# Fitting an antibody to a phage tail tube protein

A valine flanked by a proline and a pair of aspartates marks a loop of the phage tail tube protein from Micromonospora. This loop, a neighbouring loop and the adjoining strands form the site for an antibody Fv. All structures and effects on binding described here come from computer prediction, and none has been measured.

Target: MSAVHGKHTVVTVATKDISAHCKTSSYEGSADVHDTTGYGKKAKTKSGGLLDGKFTCGGTYDSSETTGPRAAIKPLLGETVAVVRKPEGTGAGKPQDKFDAVVSKYVETNPVDDIVSWSAEFEISDEVDDTPQA

Starting design: VH: EVKLDETGGGLVQPGRPMKLSCVASGFTFSEAYMNWVRQSPEKGLEWVAQIRSKHENYETYYSDSVKGRFTISRDDSKSSVYLQMNNLRVEDMGIYYCTGIRTYPQYWGQGTSVTVSS VL: DVVMTQTPLSLPVSLGDQASISCRSSQSLKDLVGENLLRWYLQKPGQSPKVLIYKASNRASGVPDRFSGSGSGTDFTLKISRVEAEDLGVYFCSQVLQLPETFGGGTKLEIK

Computed backbone of the complex, before any changes:
Amino acid sequence: MSAVHGKHTVVTVATKDISAHCKTSSYEGSADVHDTTGYGKKAKTKSGGLLDGKFTCGGTYDSSETTGPRAAIKPLLGETVAVVRKPEGTGAGKPQDKFDAVVSKYVETNPVDDIVSWSAEFEISDEVDDTPQA
Amino acid sequence: EVKLDETGGGLVQPGRPMKLSCVASGFTFSEAYMNWVRQSPEKGLEWVAQIRSKHENYETYYSDSVKGRFTISRDDSKSSVYLQMNNLRVEDMGIYYCTGIRTYPQYWGQGTSVTVSS
Amino acid sequence: DVVMTQTPLSLPVSLGDQASISCRSSQSLKDLVGENLLRWYLQKPGQSPKVLIYKASNRASGVPDRFSGSGSGTDFTLKISRVEAEDLGVYFCSQVLQLPETFGGGTKLEIK
């Protein structure tokens, strides 16, 4: 899992492109493994992807902006939204991750200056579609 | 060139009011956060108040030492910020600086002196 | 409020010496993306403070490269590699992570 956000990374939340405000992003995938049998058999096999993943993104924004992360993400707390992450930018054949997630956390600083740092957490609620871009 | 010009300081008796003014130029004033910071030999540099931009509904913030006595305000059409100081105390004495920020860098005026003496 | 502790209070030097000033905060000054929101100012005699360093290590426009800032979290240092007469005055650190902005007590850089 990388918390590094490259200059080419694209992030879209609920169809809003927030790439200009993202300095870091990380993806943490996990799968539940359960002993679901009485004789030592293990593992609930996930079909088609990750069910317990977490996506985190954060960065800065200018407090005078009306379209930044505060407007785009904060109102969506508790809602399920579509997220698209393109770690190498837009382009045919380049990687991307598409998923639905609950916006589980949004945090901002209350700074002295007019540049606000922010962070959001997303609990991935369905399979991650990592099919490369068309 | 950015300029911040404070006026309104002087001698005032304890318990009396005084109003400071600051006229700004050289940056987009309406988008900037504006502050008052004071300096005294005993307390050094001390942030006093901030007023934010129109986008943030001109929200105001005050240090605990002045809350309820001081009021910061601004007039974007005049590129000006004000500090109404009521019930002045000896401990409010010092040089008052107008400061502003629009991203970076932070700008400082030259200050206006406030003397509180009976 | 974040407490800023600055040492030394007075720093006598000879011209050409290296000078080092310490600033310590009562809590981490890192924002949510890991930037250290600390400033250094110089107040020359009879003048208002002027920003030297922002975000702990970035020189403001026009500041000579003999000034450098370093440190992270709660411990920060301003160094002057070769003190010149124009560097004399009082140096302040401040934190700008959260309101209220709070300042160190100052370090007076003066000739021996």
């Amino acid at each position: 899992m990388s918390a590094v956000h490259g200059k080419h990374t694209v992030v879209t939340v609920a169809t809003k492109d927030i790439s200009a405000h993202c300095k870091t992003s990380s993806y943490e995938g996990s799968a539940d493994v359960h002993d679901t049998t009485g004789y030592g058999k293990k593992a609930k096999t996930k079909s088609g992807g990750l069910l317990d993943g977490k996506f985190t993104c954060g960065g800065t924004y200018d407090s005078s902006e009306t379209t930044g992360p505060r407007a785009a993400i904060k109102p969506l707390l508790g809602e399920t939204v579509a997220v698209v992450r393109k770690p190498e930018g837009t382009g045919a054949g380049k990687p991307q991750d598409k998923f639905d997630a609950v916006v589980s956390k949004y945090v901002e600083t209350n700074p002295v200056d007019d540049i606000v740092s922010w962070s959001a957490e997303f609990e991935i609620s369905d399979e991650v579609d990592d099919t490369p871009q068309a | 060139e950015v300029k911040l010009d404070e006026t309104g300081g002087g001698l005032v008796q304890p318990g009396r009011p005084m109003k400071l003014s600051c006229v700004a130029s050289g940056f987009t004033f309406s988008e900037a956060y504006m502050n008052w910071v004071r300096q005294s030999p005993e307390k050094g540099l001390e942030w006093v108040a901030q007023i934010r931009s129109k986008h943030e509904n001109y929200e105001t913030y005050y240090s605990d030492s002045v809350k309820g006595r001081f009021t910061i305000s601004r007039d974007d059409s005049k590129s000006s910020v004000y500090l109404q100081m009521n019930n002045l105390r000896v401990e409010d004495m010092g040089i008052y600086y107008c400061t502003g920020i629009r991203t970076y860098p932070q700008y400082w005026g030259q200050g206006t002196s406030v003397t509180v003496s009976s | 409020d974040v407490v800023m502790t600055q040492t030394p209070l007075s720093l006598p030097v000879s011209l050409g010496d290296q000078a080092s000033i310490s600033c310590r905060s009562s809590q981490s000054l890192k924002d949510l993306v890991g930037e250290n929101l600390l400033r250094w100012y110089l107040q020359k005699p009879g003048q208002s403070p002027k920003v030297l360093i922002y975000k702990a290590s970035n020189r403001a426009s026009g500041v000579p490269d003999r000034f450098s800032g370093s440190g992270s979290g709660t411990d920060f240092t301003l160094k002057i590699s070769r003190v010149e007469a124009e560097d004399l005055g009082v140096y302040f650190c401040s934190q700008v992570l959260q309101l209220p902005e709070t300042f160190g007590g100052g370090t007076k850089l003066e000739i021996k």

HC and LC mark the antibody's heavy and light chains, each numbered sequentially, and residues without a chain label belong to the target. Each variant is made from the parent, the best design so far, and compared with it.

## Variant 1: HC I101L and HC R102L

In CDR-H3, HC Ile101 rests against target Asp113, while HC Arg102 forms salt bridges with Asp62 and Asp114 and a hydrogen bond to Ser64. With leucine at both positions, the modelled interaction gets weaker, and the parent stays. No reliable pose emerges. Losing a positive charge between the aspartates is a plausible cause, but the two replacements cannot be separated.

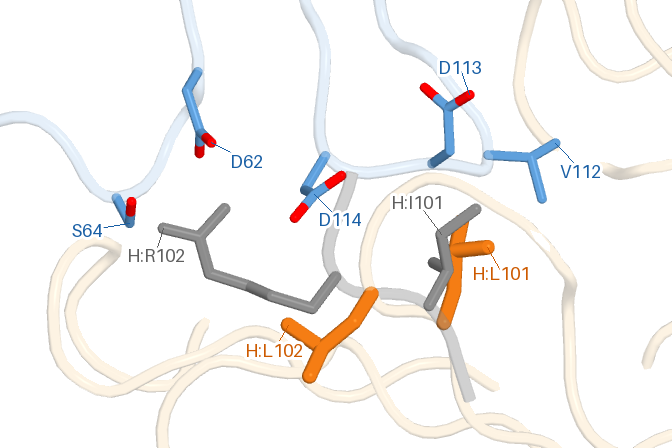
HC I101L and HC R102L near target Asp62, Asp113 and Asp114, with old side chains gray, new ones orange and target residues blue. The close-ups each come from a single predicted structure, whose polar contacts are dashed; some don't hold up in repeat predictions, and the text doesn't count them.

## Variant 2: LC L99I

LC Leu99, in CDR-L3, lies against target Val112. Its isomer isoleucine underperforms badly in silico and is set aside. The complex cannot be placed with confidence, so no contacts explain the loss. Moving the branch closer to the backbone may suit the loop poorly in this particular parent.

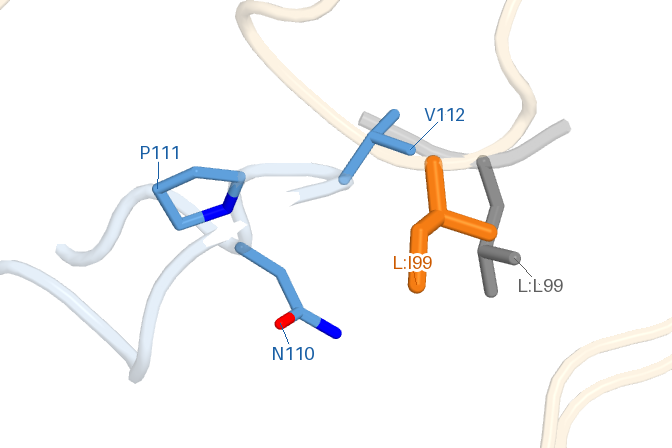
LC L99I beside target Asn110, Pro111 and Val112.

## Variant 3: HC R102Y and LC L32P

HC Arg102 pairs with target Asp62 and Asp114. LC Leu32, in CDR-L1, covers Val107, Glu108, Thr109, Ser117 and Trp118, and its backbone hydrogen-bonds to Ser117. Predicted binding is much weaker, and neither replacement is kept. The pose is uncertain. Tyrosine cannot form the salt bridges, and proline restricts the backbone and lacks an amide hydrogen, so either could be responsible.

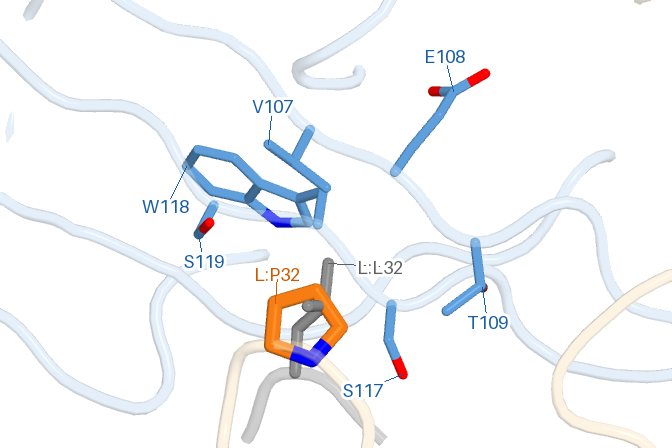
LC L32P among target Val107, Glu108, Thr109, Ser117 and Trp118.

## Variant 4: HC I101K and LC V96I

HC Ile101 contacts target Asp113. LC Val96, in CDR-L3, touches Val112 and Asp113 and shares a backbone-to-backbone hydrogen bond with Val112. The modelled interaction gets far weaker, leaving the parent in place. Lysine might seem a natural partner for Asp113, but without a dependable structure, neither its fit nor that of the larger isoleucine can be judged.

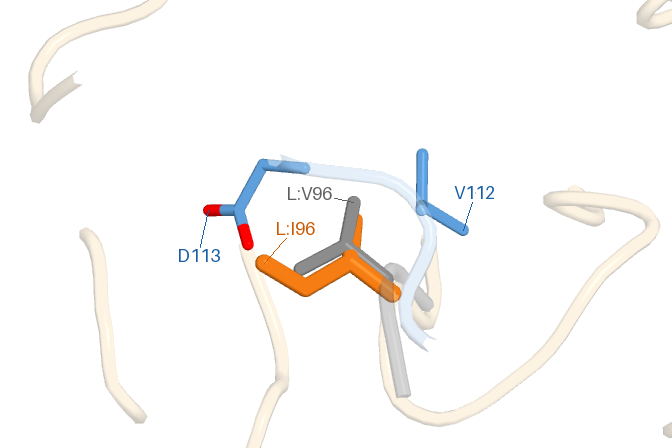
LC V96I next to target Val112 and Asp113.

## Variant 5: LC L99M

Methionine takes over from the leucine that leans on target Val112. The variant underperforms in silico and is dropped. Its pose is too uncertain to supply a reason, though hydrophobic character alone appears insufficient at this position.

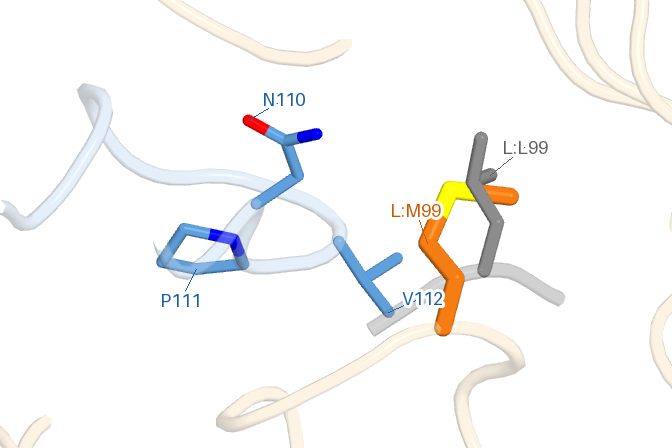
LC L99M near target Asn110, Pro111 and Val112.

## Variant 6: LC V96H and LC L97I

LC Val96 lies against target Val112 and Asp113, whereas LC Leu97 only grazes the stretch from Thr109 to Val112. Predicted binding is essentially unchanged, and the parent is retained. Histidine preserves the valine's contacts, including the backbone bond, and adds a hydrogen bond to Asp113, while isoleucine stays peripheral. LC position 96 seems to have room for a larger, polar side chain, although the extra bond brings this pair no net gain.

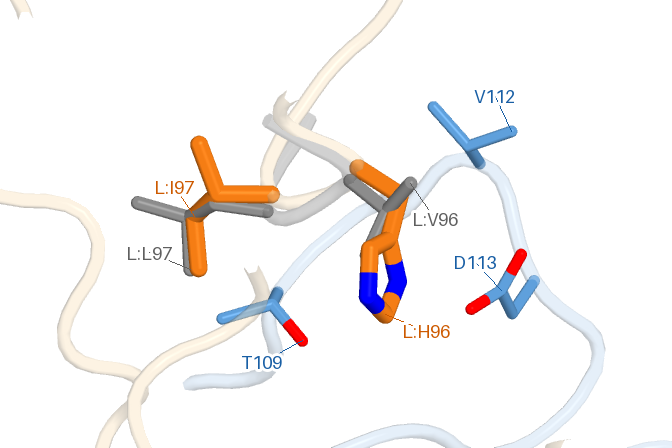
LC V96H and LC L97I with target Thr109, Val112 and Asp113.

## Variant 7: HC R52L and LC Q95M

HC Arg52, in CDR-H2, hydrogen-bonds to target Asn110 and the backbone of Pro111. LC Gln95 just brushes Val112. Together the replacements make predicted binding much weaker, and both are discarded. No trustworthy pose results. Suspicion falls on leucine, which cannot make the arginine's hydrogen bonds, but methionine may contribute.

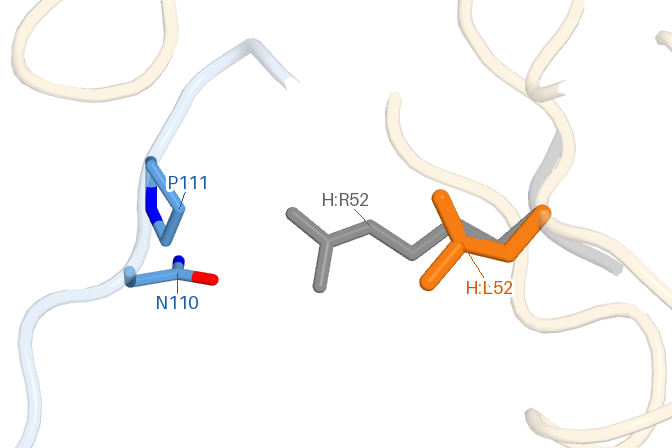
HC R52L, laid onto the parent's pose, near target Asn110 and Pro111.

## Variant 8: LC E101K

LC Glu101, in CDR-L3, sits against target Val112. Reversing its charge weakens the modelled interaction sharply, so glutamate stays. The variant has no well-defined pose, and the original contact does not explain the loss. Glutamate may help organize the antibody's own basic side chains; in any case, nearby target aspartates do not guarantee a place for lysine.

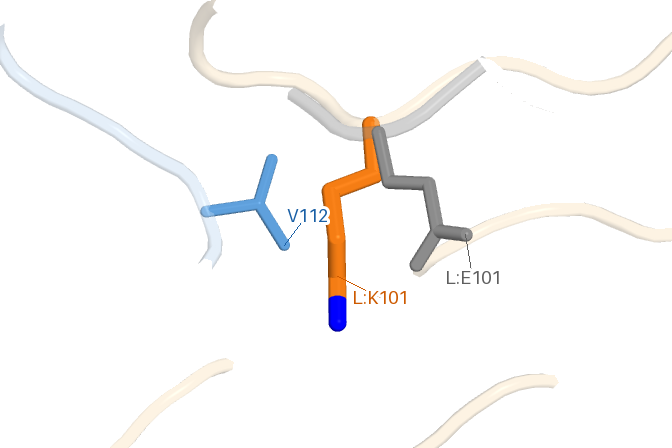
LC E101K, laid onto the parent's pose, beside target Val112.

## Variant 9: LC V96R and LC L99I

LC Val96 and LC Leu99 both touch target Val112, and the valine also reaches Asp113. This pair outperforms in silico and becomes the parent. LC Arg96 keeps the valine's contacts and adds a salt bridge to Asp113. LC Ile99 still meets Val112 and gains a backbone-to-backbone hydrogen bond with Asn110, while HC Tyr33 loses its packing against Ser63.

Since LC L99I alone is strongly unfavorable in the predictions, the arginine probably drives the gain, perhaps by anchoring the loop so that isoleucine fits. The effect of a replacement can depend on its neighbours.

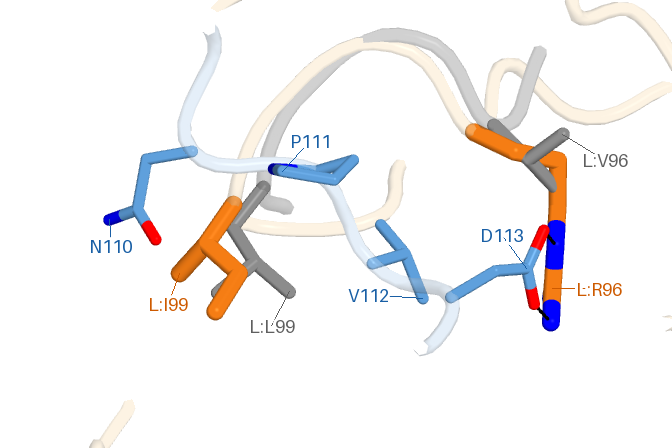
LC V96R and LC L99I along target Asn110, Pro111, Val112 and Asp113.

## Variant 10: HC T103R and LC L97S

HC Thr103, in CDR-H3, contacts target Ile115 and hydrogen-bonds through its backbone to Asp114. LC Leu97 skims the edge of the Val112 loop. The modelled interaction gets stronger, and both replacements are carried forward. HC Arg103 retains the threonine's contacts and reaches Asp62 with a salt bridge, while serine only brushes Asn110 and Pro111. The added charge pairing is the likelier explanation, though neither replacement is tested alone.

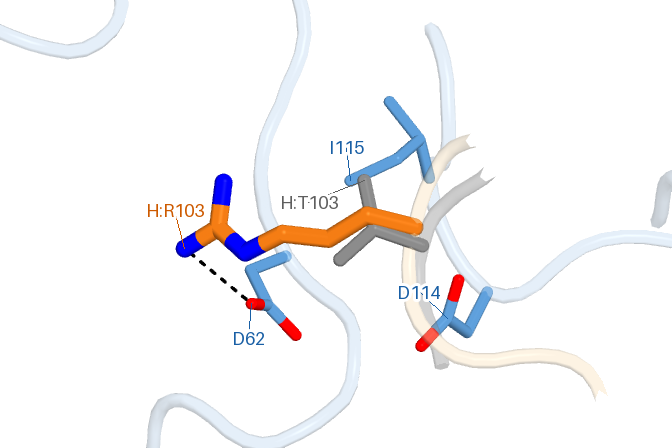
HC T103R with target Asp62, Asp114 and Ile115.

## Variant 11: HC Y104K and LC R96T

HC Tyr104 makes glancing contact with target Ile115. LC Arg96 holds Val112 and forms a salt bridge with Asp113. Predicted binding is weaker, so the parent stands. Threonine keeps the contacts with Val112 but loses Asp113, and lysine finds no stable partner. LC Ile99 also slips off Val112 while regaining its backbone bond to Asn110. The result is consistent with a valuable salt bridge at LC position 96, although removing the tyrosine may matter too.

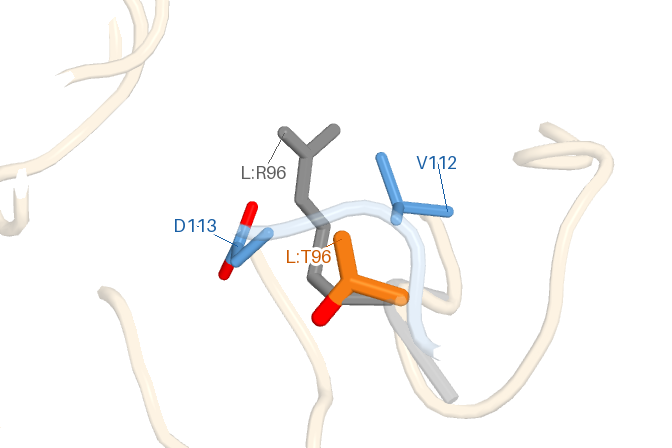
LC R96T beside target Val112 and Asp113.

## Variant 12: HC Y33W and LC S97L

HC Tyr33, in CDR-H1, hydrogen-bonds to target Ser63 and lies against Val112, Asp113 and Asp114. LC Ser97 sits lightly by Asn110 and Pro111. The variant underperforms in silico and is not adopted. Yet tryptophan keeps the tyrosine's contacts and adds packing against Ser63, while leucine remains marginal. Elsewhere, HC Ile101 meets Val112, HC Tyr104 meets Ile115, and LC Ile99 bonds to the Asn110 backbone. These gains do not explain the decline, and show that more contact need not mean stronger predicted binding.

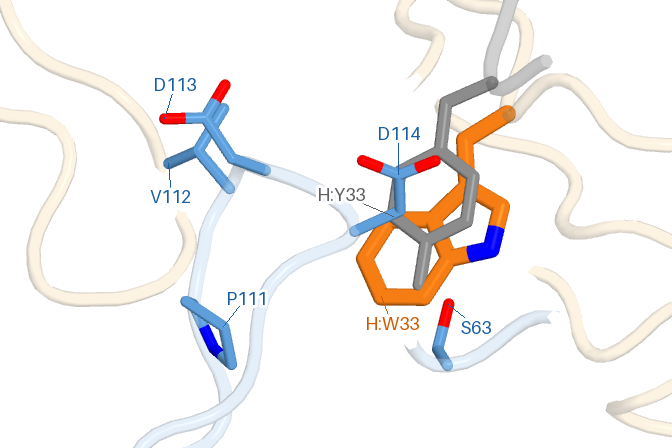
HC Y33W near target Ser63, Val112, Asp113 and Asp114.

## Variant 13: HC Y33R

Here arginine alone replaces the tyrosine that spans target Ser63 and the Val112 loop. Predicted binding is stronger, and this variant becomes the parent. HC Arg33 hydrogen-bonds to the backbone of Pro111, Val112 and Asp113 and rests against Asp113 and Asp114. It gives up Ser63, which HC Glu56 now contacts. The guanidinium group probably suits the loop's carbonyl oxygens and acidic surroundings better than an aromatic ring does.

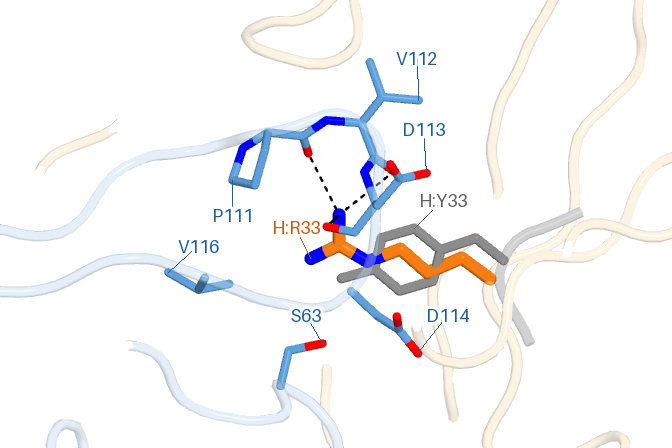
HC Y33R with target Ser63, Pro111, Val112, Asp113 and Asp114.

## Variant 14: HC R33Q and LC L32N

HC Arg33 grips the backbone from target Pro111 to Asp113, and LC Leu32 covers the patch around Val107 and Trp118. The modelled interaction gets much weaker, and the parent is kept. The pose cannot be trusted. Glutamine lacks arginine's reach and charge, and asparagine lacks leucine's hydrophobic surface, so either or both may account for the loss.

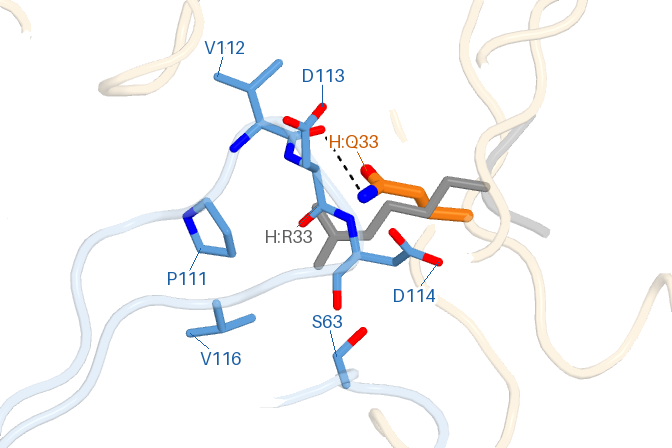
HC R33Q near target Pro111, Val112, Asp113 and Asp114.

## What the target wants from a binder

The best design is variant 13, which carries HC Y33R, HC T103R, LC V96R, LC L97S and LC L99I. Its interface is modelled with confidence, and its predicted binding is far stronger than that of the starting design.

Final design: VH: EVKLDETGGGLVQPGRPMKLSCVASGFTFSEARMNWVRQSPEKGLEWVAQIRSKHENYETYYSDSVKGRFTISRDDSKSSVYLQMNNLRVEDMGIYYCTGIRRYPQYWGQGTSVTVSS VL: DVVMTQTPLSLPVSLGDQASISCRSSQSLKDLVGENLLRWYLQKPGQSPKVLIYKASNRASGVPDRFSGSGSGTDFTLKISRVEAEDLGVYFCSQRSQIPETFGGGTKLEIK

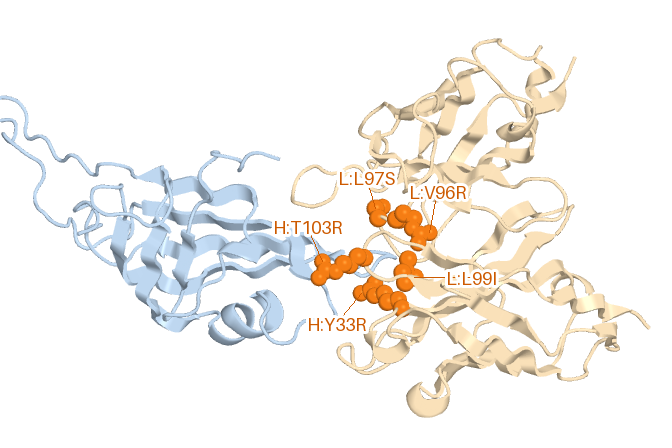
The whole final complex, with the target pale blue, the antibody pale orange and side chains that differ from the start shown as orange spheres.

The predictions favor arginines placed where they reach specific acceptors. HC Arg102 pairs with target Asp62 and Asp114, HC Arg103 with Asp62, and LC Arg39 and LC Arg96 with Asp113. HC Arg33 and HC Arg52 bond to the backbone of the Val112 loop, helped by HC Gln50. Of these arginines, only HC Arg33 has its benefit isolated by a single replacement.

They also favor keeping the close packing: LC Leu32 on the Val107 and Trp118 patch, HC Ile101 against Asp113, and LC Ile99 and LC Glu101 against Val112. Isoleucine at LC position 99 is supported only alongside LC Arg96, and peripheral LC position 97 needs no large side chain.

The predictions argue against reversing the charge of LC Glu101 and against changing LC Leu99 on its own to isoleucine or methionine. Paired replacements suggest, less firmly, avoiding the loss of interface arginines, proline or asparagine at LC position 32, and tryptophan at HC position 33. Positive charge is favored where it meets a target aspartate or backbone carbonyl, and every variant that introduces lysine underperforms in silico.